A partner for the YqgF/RNase H-like domain-containing protein from Rhododendron faces a mixed surface. At the site considered here, helices and loops present leucines, phenylalanines and a methionine alongside aspartate, lysine and arginine. A binder has to fit the nonpolar groups closely while leaving the charged ones either water or a suitable partner.

Target sequence, possibly one domain of the protein: MKYVKPFNLFQDLMKTKPLERGRLLGLDVGDKYVGLAVSDANNKIASPLSVLLRKKTNIDLMAGDFQNLVSELSLKGFIIGYPFDRSRSSPDAVQVKLLIDDLCKTGRLEGVRYTFWDECFTSKNVELLLKPLNLHPVLAKTMIDKFAAVGILQGYLDYVNRTLVLKSAG

Starting minibinder, 68 residues: MSIEELEKEIEELEKRAAELYERLKELAKTGDPDSIEEIEYLLWKLIRVVPKIRFVKKQLEIEKKLNQ

In silico complex, binder last:
């Protein structure tokens, strides 16, 4: 995987013909789980996808899961939540970097580009939003795991699409 | 955008978020298991609004500093 700046990733994607353009994956990286969201074919709307269990002792299984998603969904880029309001040495920031480094070392995701985006909705933030609703704990957990990544990906998509329109007008 | 335009956009987005959350709360009170899909749909809509509010609030903060 290769790092690209947030807007440059989207700009490069838009240079490809629409039918070959592909989709984007949003990642909310937790200690035990990675929450996933995916963009629509037009790269405007984020939807919940699934949750992956982190296999810290078997990164090849995890790279295989991502490789399958890339193939099945025609993914071109990963938008990875990063806690920009915290130290680079914070546990949350370190976990994100460790996952990326481990996936890169596998060599199984060579065509994939990635960038970081502000972690607007962590799983904790979704949990706090749901708490006053008094939902059944299993139901709430399912929703938490689905929707944290949606917030990250949708925030990115809103930014890059608005920025692309402004630059095209100028 | 002007400070006034950004403040108006924030107000409209916050009104939308509040309406979605009120509907979520009313739906959750029913306890009807058939409501789960609608709850997820409303949550999906709400989660897509909140990042936009945060983005516009950051832009407003920048504009206020430039006008000091």
């Amino acid at each position: 995987m290769k790092y690209v700046k947030p807007f440059n990733l989207f700009q490069d994607l838009m240079k490809t013909k629409p039918l070959e353009r592909g989709r984007l994956l949003g990642l909310d990286v937790g200690d035990k789980y990675v929450g996933l969201a995916v963009s629509d074919a037009n790269n405007k709307i984020a939807s919940p996808l699934s949750v992956l269990l982190r296999k810290k002792t078997n990164i090849d299984l995890m790279a295989g899961d991502f490789q399958n998603l890339v193939s099945e969904l025609s993914l071109k880029g990963f938008i990875i939540g990063y806690p920009f309001d915290r130290s680079r040495s914070s546990p949350d920031a370190v976990q994100v970097k460790l996952l990326i480094d481990d996936l890169c070392k596998t060599g199984r995701l060579e065509g994939v580009r990635y960038t970081f985006w502000d972690e607007c909705f962590t799983s904790k933030n979704v949990e706090l939003l749901l708490k006053p609703l008094n939902l059944h704990p299993v139901l709430a957990k399912t929703m938490i795991d689905k929707f944290a990544a949606v917030g990250i990906l949708q925030g990115y998509l809103d930014y890059v699409n608005r920025t692309l329109v402004l630059k095209s007008a100028g | 955008m002007s400070i006034e335009e950004l403040e108006k956009e924030i107000e409209e987005l916050e009104k939308r978020a509040a309406e979605l959350y009120e509907r979520l709360k009313e739906l959750a009170k029913t306890g009807d298991p058939d409501s789960i899909e609608e709850i997820e749909y409303l949550l999906w809509k709400l989660i897509r609004v909140v990042p936009k509010i945060r983005f516009v609030k950051k832009q407003l903060e920048i504009e206020k500093k430039l006008n000091q």

All structures and binding effects here were computed rather than measured, and may be mistaken. Every change was made in the binder. Residues numbered above 100 belong to the target, and lower numbers belong to the binder unless stated otherwise.

At the start, the binder's second helix supplied most of the interface, running from the target's Leu139 and Met143 past Phe147 and Phe121 to Tyr159 and Asp118. The first helix reached Leu129, Leu133 and Arg162.

Step 1 made Y21R and I39F. Tyr21, in the first helix, lay against Leu129 and Leu133 and hydrogen-bonded to the Leu129 backbone, while Ile39, in the second, touched Met143. Computed binding stayed about level. Arg21 only grazed Phe121, but Phe39 settled against Leu129, Leu130 and Leu133, so one aromatic ring may have made up for the loss of another. Neither change was kept.

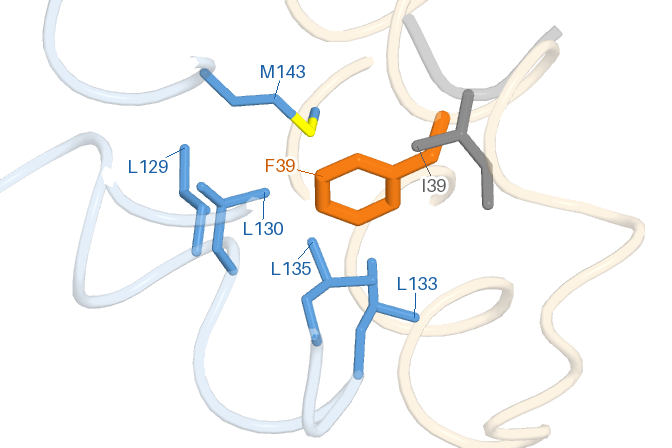
I39F beside target Leu129, Leu130, Leu133 and Met143, with the old side chain gray, the new one orange and the target's residues blue. Dashes in these pictures mark polar contacts in a single prediction; only those that persist from model to model count as bonds in the text.

Step 2 tried K25N and E40K. Lys25, in the first helix, rested on Leu133; Glu40, in the second, touched Met143 and formed a salt bridge with Lys146. By the model, the design was about as likely to bind as before, and it was set aside. Asn25 and Lys40 still reached Leu133 and Met143, respectively. The salt bridge was gone, which suggested that it had contributed little.

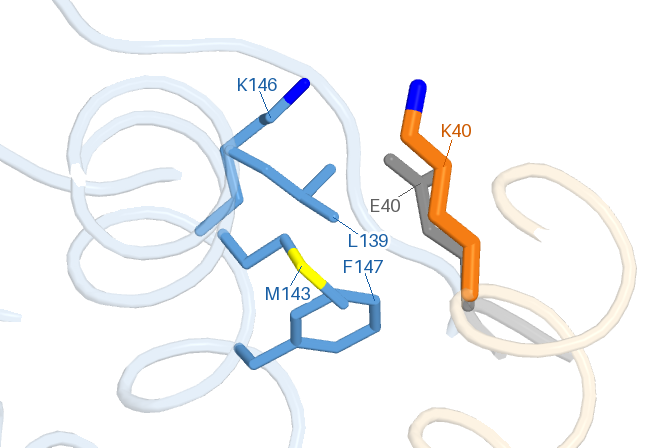
E40K near target Met143, Lys146 and Phe147.

Step 3 changed neighbors in the second helix, L43V and W44V. Leu43 sat among Leu130, Met143 and Phe147. Trp44 touched the target's Ile45 and Phe147 and hydrogen-bonded to the backbone of target Ala46. Computed binding went down, and the pair was dropped. Val43 no longer reached Met143, and Val44 met target Pro48 and Phe147 without the hydrogen bond. Valine's short reach and modest helix propensity could both have mattered, though this step alone could not separate the positions.

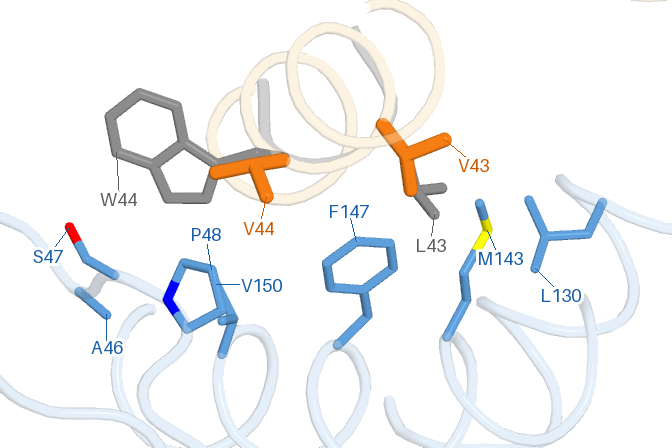
L43V and W44V with target Ala46, Pro48, Leu130, Met143 and Phe147.

In step 4 came L24I and I47V. Leu24, in the first helix, just brushed Leu133, and Ile47, in the second, lay against Phe121 and Val150. There was no clear change in computed binding, so the starting design remained. Ile24 met Leu129, while Val47 held both old partners and added Phe147. Similar nonpolar side chains apparently served equally well.

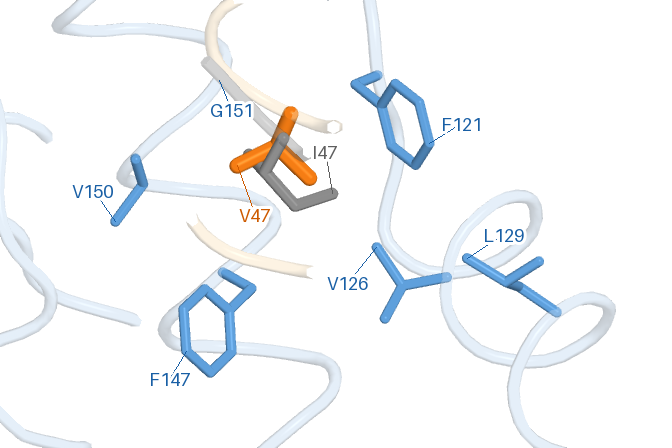
I47V among target Phe121, Phe147 and Val150.

Step 5 introduced R48N and K52Y in the second helix. Arg48 lay along Gln154 and hydrogen-bonded to it, and Lys52 touched Asp158. The model found this design far less likely to bind, and it was discarded. The binder could not be placed reliably on the target, so there were no new contacts to explain the result. One possibility was that asparagine was too short to do the arginine's job.

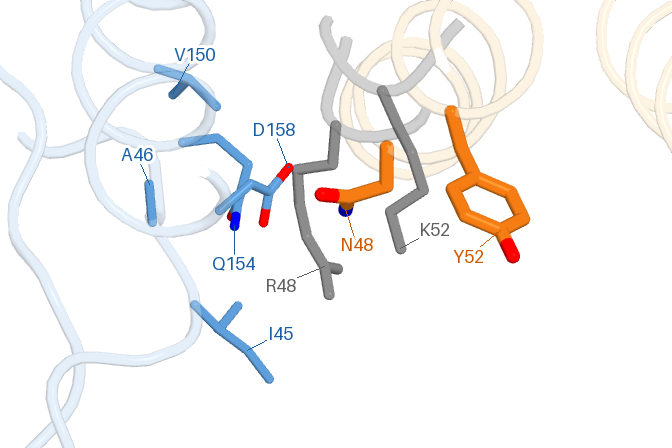
R48N and K52Y with target Ile45, Gln154 and Asp158.

Step 6 made R54I and F55L, farther along that helix. Arg54 formed a salt bridge with Asp118 and touched Cys120, while Phe55 rested on Tyr159. Computed binding went up sharply, and this became the best design so far. Ile54 kept the Cys120 contact without the salt bridge. Leu55 fitted against Asp158, Tyr159 and Arg162, and nearby Gln59 gained a hydrogen bond to Arg162. Leucine may have suited that space better than a rigid ring, and isoleucine may have avoided the cost of partly burying a charge. Neither change was tested alone.

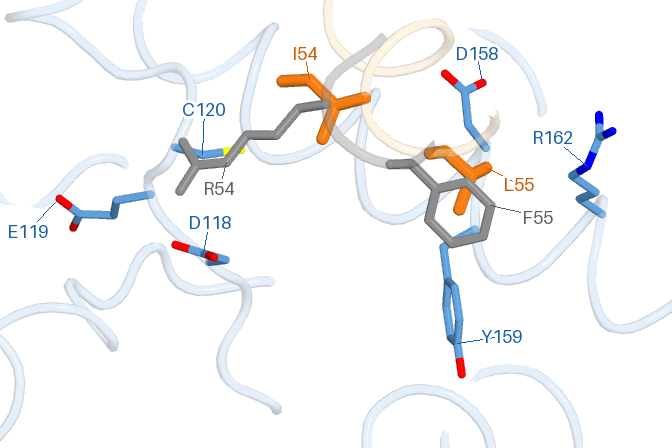
R54I and F55L near target Asp118, Cys120, Asp158, Tyr159 and Arg162.

On that background, step 7 added M1P and P51V. Met1, at the binder's tip, grazed Arg162. Pro51, within the second helix, by now made only glancing contact with Gly151, Gly155 and Asp158. The design was more likely to bind, by the model, and both changes were carried forward. Pro1 only brushed Arg162 and Leu166, whereas Val51 nestled against Phe121, Gly151 and Gln154. Valine could plausibly fill the space over a glycine while restoring the backbone hydrogen bond that proline cannot donate, although its share of the gain was not isolated.

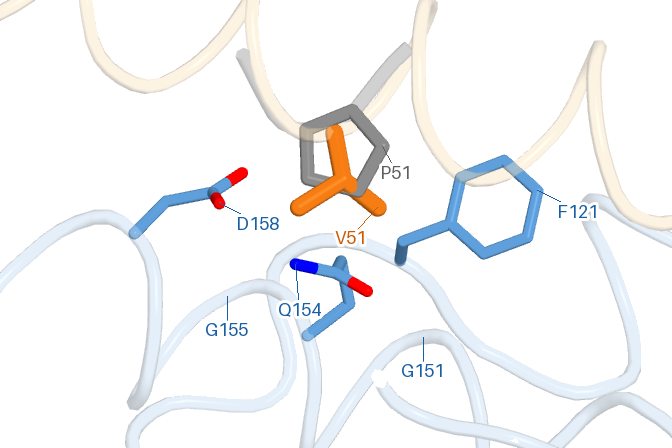
P51V facing target Phe121, Gly151 and Gln154.

Step 8 tried L43N and V50T. Leu43 still touched Leu130, Met143 and Phe147, and Val50, two turns along, touched Phe121. Computed binding fell steeply, and the changes were rejected. Asn43 retained only Phe147, while Thr50 stayed on Phe121. Polar groups pressed against a nonpolar surface give up water without gaining hydrogen bonds, a likely penalty here. Together with step 3, this pointed to a need for leucine's reach and nonpolar character at position 43.

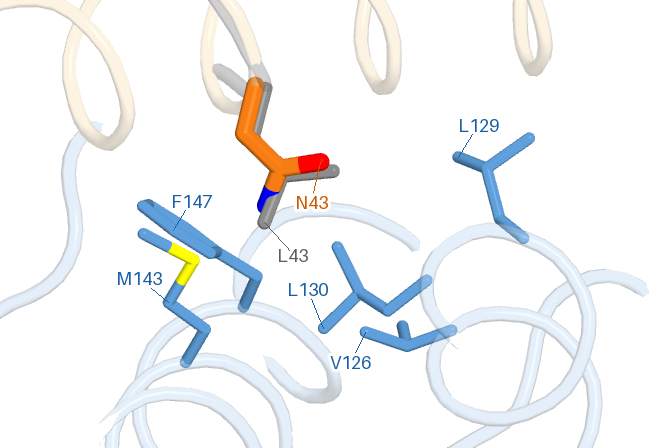
L43N among target Leu130, Met143 and Phe147.

Step 9 combined I47V with I62E. Ile47 now lay against Phe121 and Phe147; Ile62, late in the second helix, had no consistent partner on the target. Computed binding held about steady, and the best design so far stood. Val47 kept Phe121, and Glu62 found no lasting contact either. As in step 4, position 47 seemed able to spare a carbon.

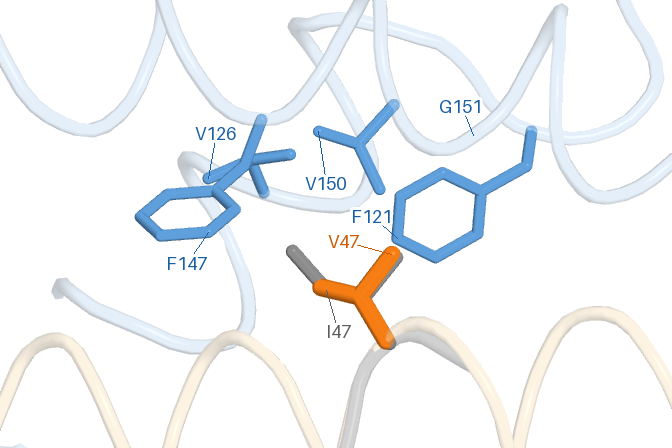
I47V with target Phe121, Val126, Phe147 and Val150.

Step 10 made E9M and E40D. Glu9, in the first helix, formed a salt bridge with Arg162. Glu40 paired with Lys146 and touched Met143 and Phe147. The model rated the design less likely to bind, so it was not kept. Met9 scarcely reached Arg162, and Leu55 lost its contact with that arginine too. Asp40 retained Lys146 and Phe147 but not Met143. Since position 40 had tolerated a charge reversal, the lost Glu9 salt bridge was the likelier cause.

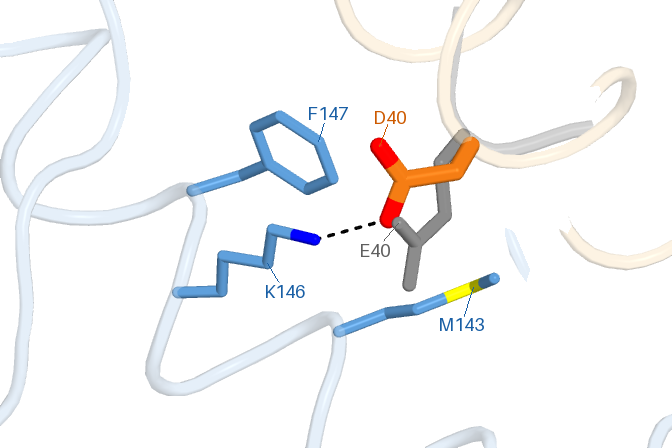
E40D beside target Met143, Lys146 and Phe147.

In step 11 the changes were W44G and Q59L. Trp44 still engaged the target's Ile45, Ala46 and Phe147, and Gln59, in the second helix, hydrogen-bonded to Arg162. Computed binding hardly moved, and neither was adopted. Gly44 only skimmed Phe147, while Leu59 rested on Arg162 without a hydrogen bond. The contacts did not explain why removing so large a ring cost so little. Unless Leu59 compensated, the tryptophan was dispensable, which made L43V the stronger suspect in step 3.

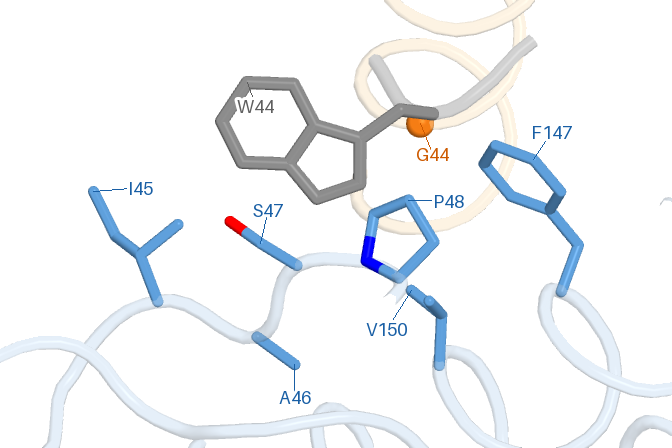
W44G near target Ile45, Ala46 and Phe147.

Step 12 introduced V51K and Q59K. Val51 sat against Phe121, Gly151 and Gln154, and Gln59 against Arg162. By the model, binding became much less likely, and both lysines were rejected. Lys51 hydrogen-bonded to the Gly151 backbone but lost the valine's snug fit. Lys59 had no stable contact, and the salt bridge from Glu9 to Arg162 disappeared. A long, charged side chain probably suited the space at 51 poorly, and Arg162 may also have repelled Lys59.

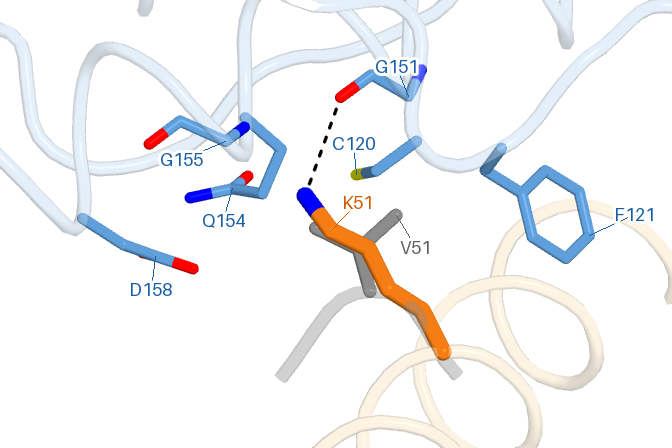
V51K facing target Phe121, Gly151 and Gln154.

Step 13 tried E9R and Y21N in the first helix. Glu9 paired with Arg162, while Tyr21 touched Leu129 and hydrogen-bonded to its backbone. Computed binding dropped, leaving the best design so far in place. Neither new residue kept a consistent hold on the target. This second setback on replacing Glu9 supported a role for its negative charge, although Tyr21 could also have been missed, with no Phe39 to cover for it this time.

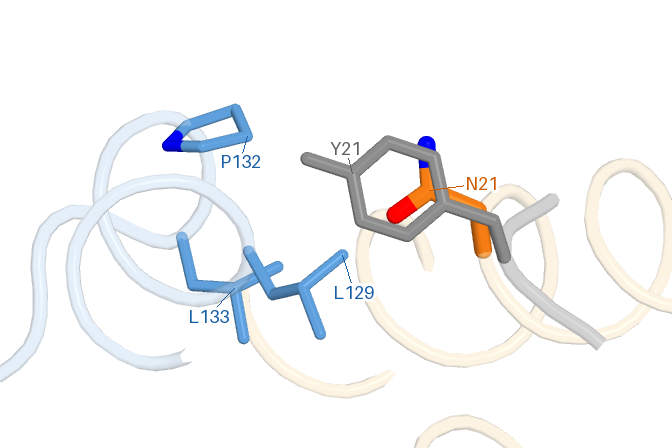
Y21N beside target Leu129, Pro132 and Leu133.

Step 14 paired L24M with E40A. Leu24 by now rested on Leu133, and Glu40 contacted Met143, Lys146 and Phe147. The design was about equally likely to bind in the model, and was not taken up. Met24 kept Leu133, while Ala40 touched only Phe147. Again the Lys146 salt bridge seemed to add little, perhaps because water satisfied those charges nearly as well.

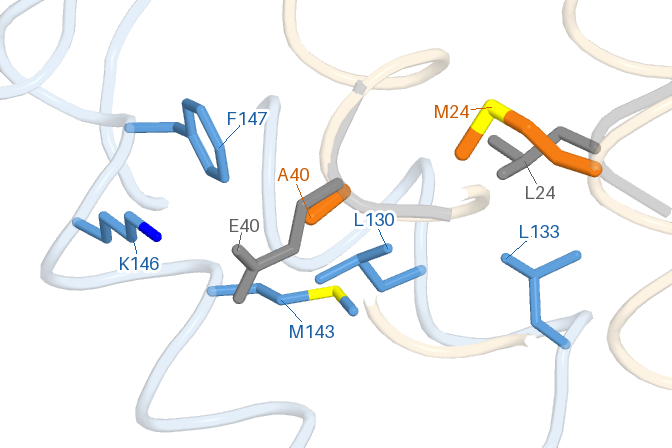
L24M and E40A with target Leu133, Met143, Lys146 and Phe147.

Step 15 made P1A and E40M. Pro1 lightly brushed Arg162 and Leu166, and Glu40 had the same partners as before. Computed binding was essentially unchanged, so neither change was retained. Ala1 had no steady partner, and Met40 lay against Met143 and Phe147. That the proline could go at no apparent cost suggested P51V had been the main contributor in step 7.

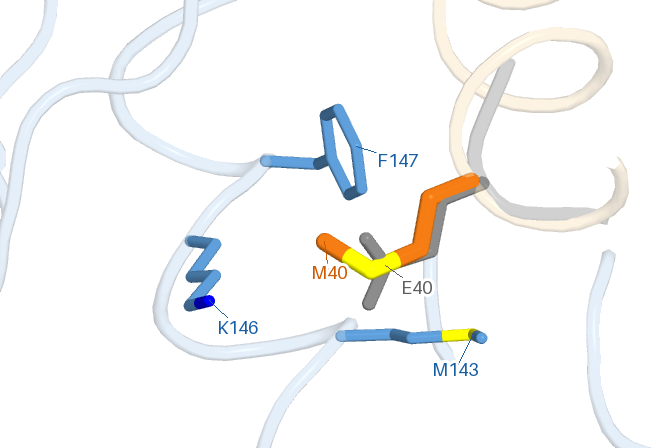
E40M near target Met143, Lys146 and Phe147.

Step 16 combined K52E with Q59L. Lys52 touched Asp158, and Gln59 hydrogen-bonded to Arg162. The model saw little difference in binding, and the pair was left out. Glu52 formed a salt bridge with Arg162, but Leu59 only grazed that arginine and Leu55 lost touch with it, so gains and losses may have cancelled. Lysine was apparently not required at 52. That raised suspicion of R48N in step 5, without excluding harm from the bulky Tyr52.

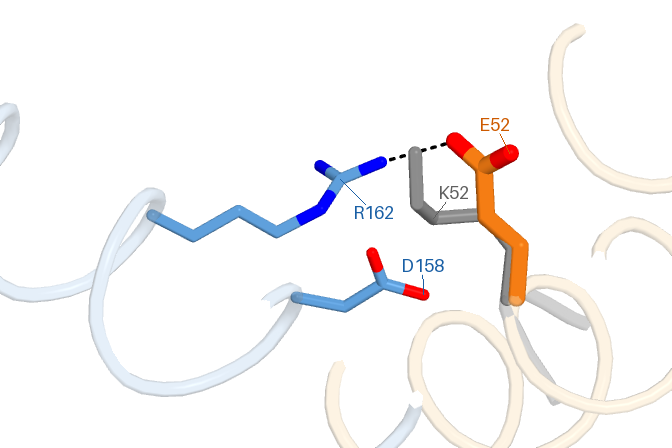
K52E beside target Asp158 and Arg162.

The best design overall came from step 7. It carried M1P, P51V, R54I and F55L, had a confidently predicted interface, and was far more likely to bind than the start, by the model.

Its sequence: PSIEELEKEIEELEKRAAELYERLKELAKTGDPDSIEEIEYLLWKLIRVVVKIILVKKQLEIEKKLNQ

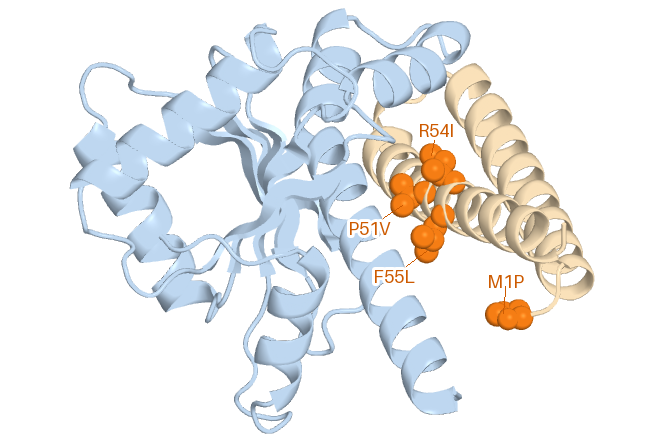
The whole final complex, with the target pale blue, the binder pale orange and the side chains that differ from the start as orange spheres.

The predictions favored a second helix with an aliphatic face: Leu43 against the target's Leu130, Met143 and Phe147; isoleucine or valine at 47, along with Val50 and Ile54, against Phe121; a compact Val51 over Gly151; and Leu55 beside Asp158, Tyr159 and Arg162. Among polar residues, they appeared to favor glutamate at 9, opposite Arg162, and the long Arg48 beside Gln154. Because changes came in pairs, each assignment remained an inference.

Position 40 accepted lysine, alanine or methionine, and positions 1 and 24 also had some freedom. The choices to avoid, by these predictions, were short or polar residues at 43, proline or lysine at 51, and loss of the negative charge at 9. Asn48 with Tyr52 was strongly disfavored, and Thr50 and a positive charge at 59 each appeared only in a design whose computed binding fell steeply.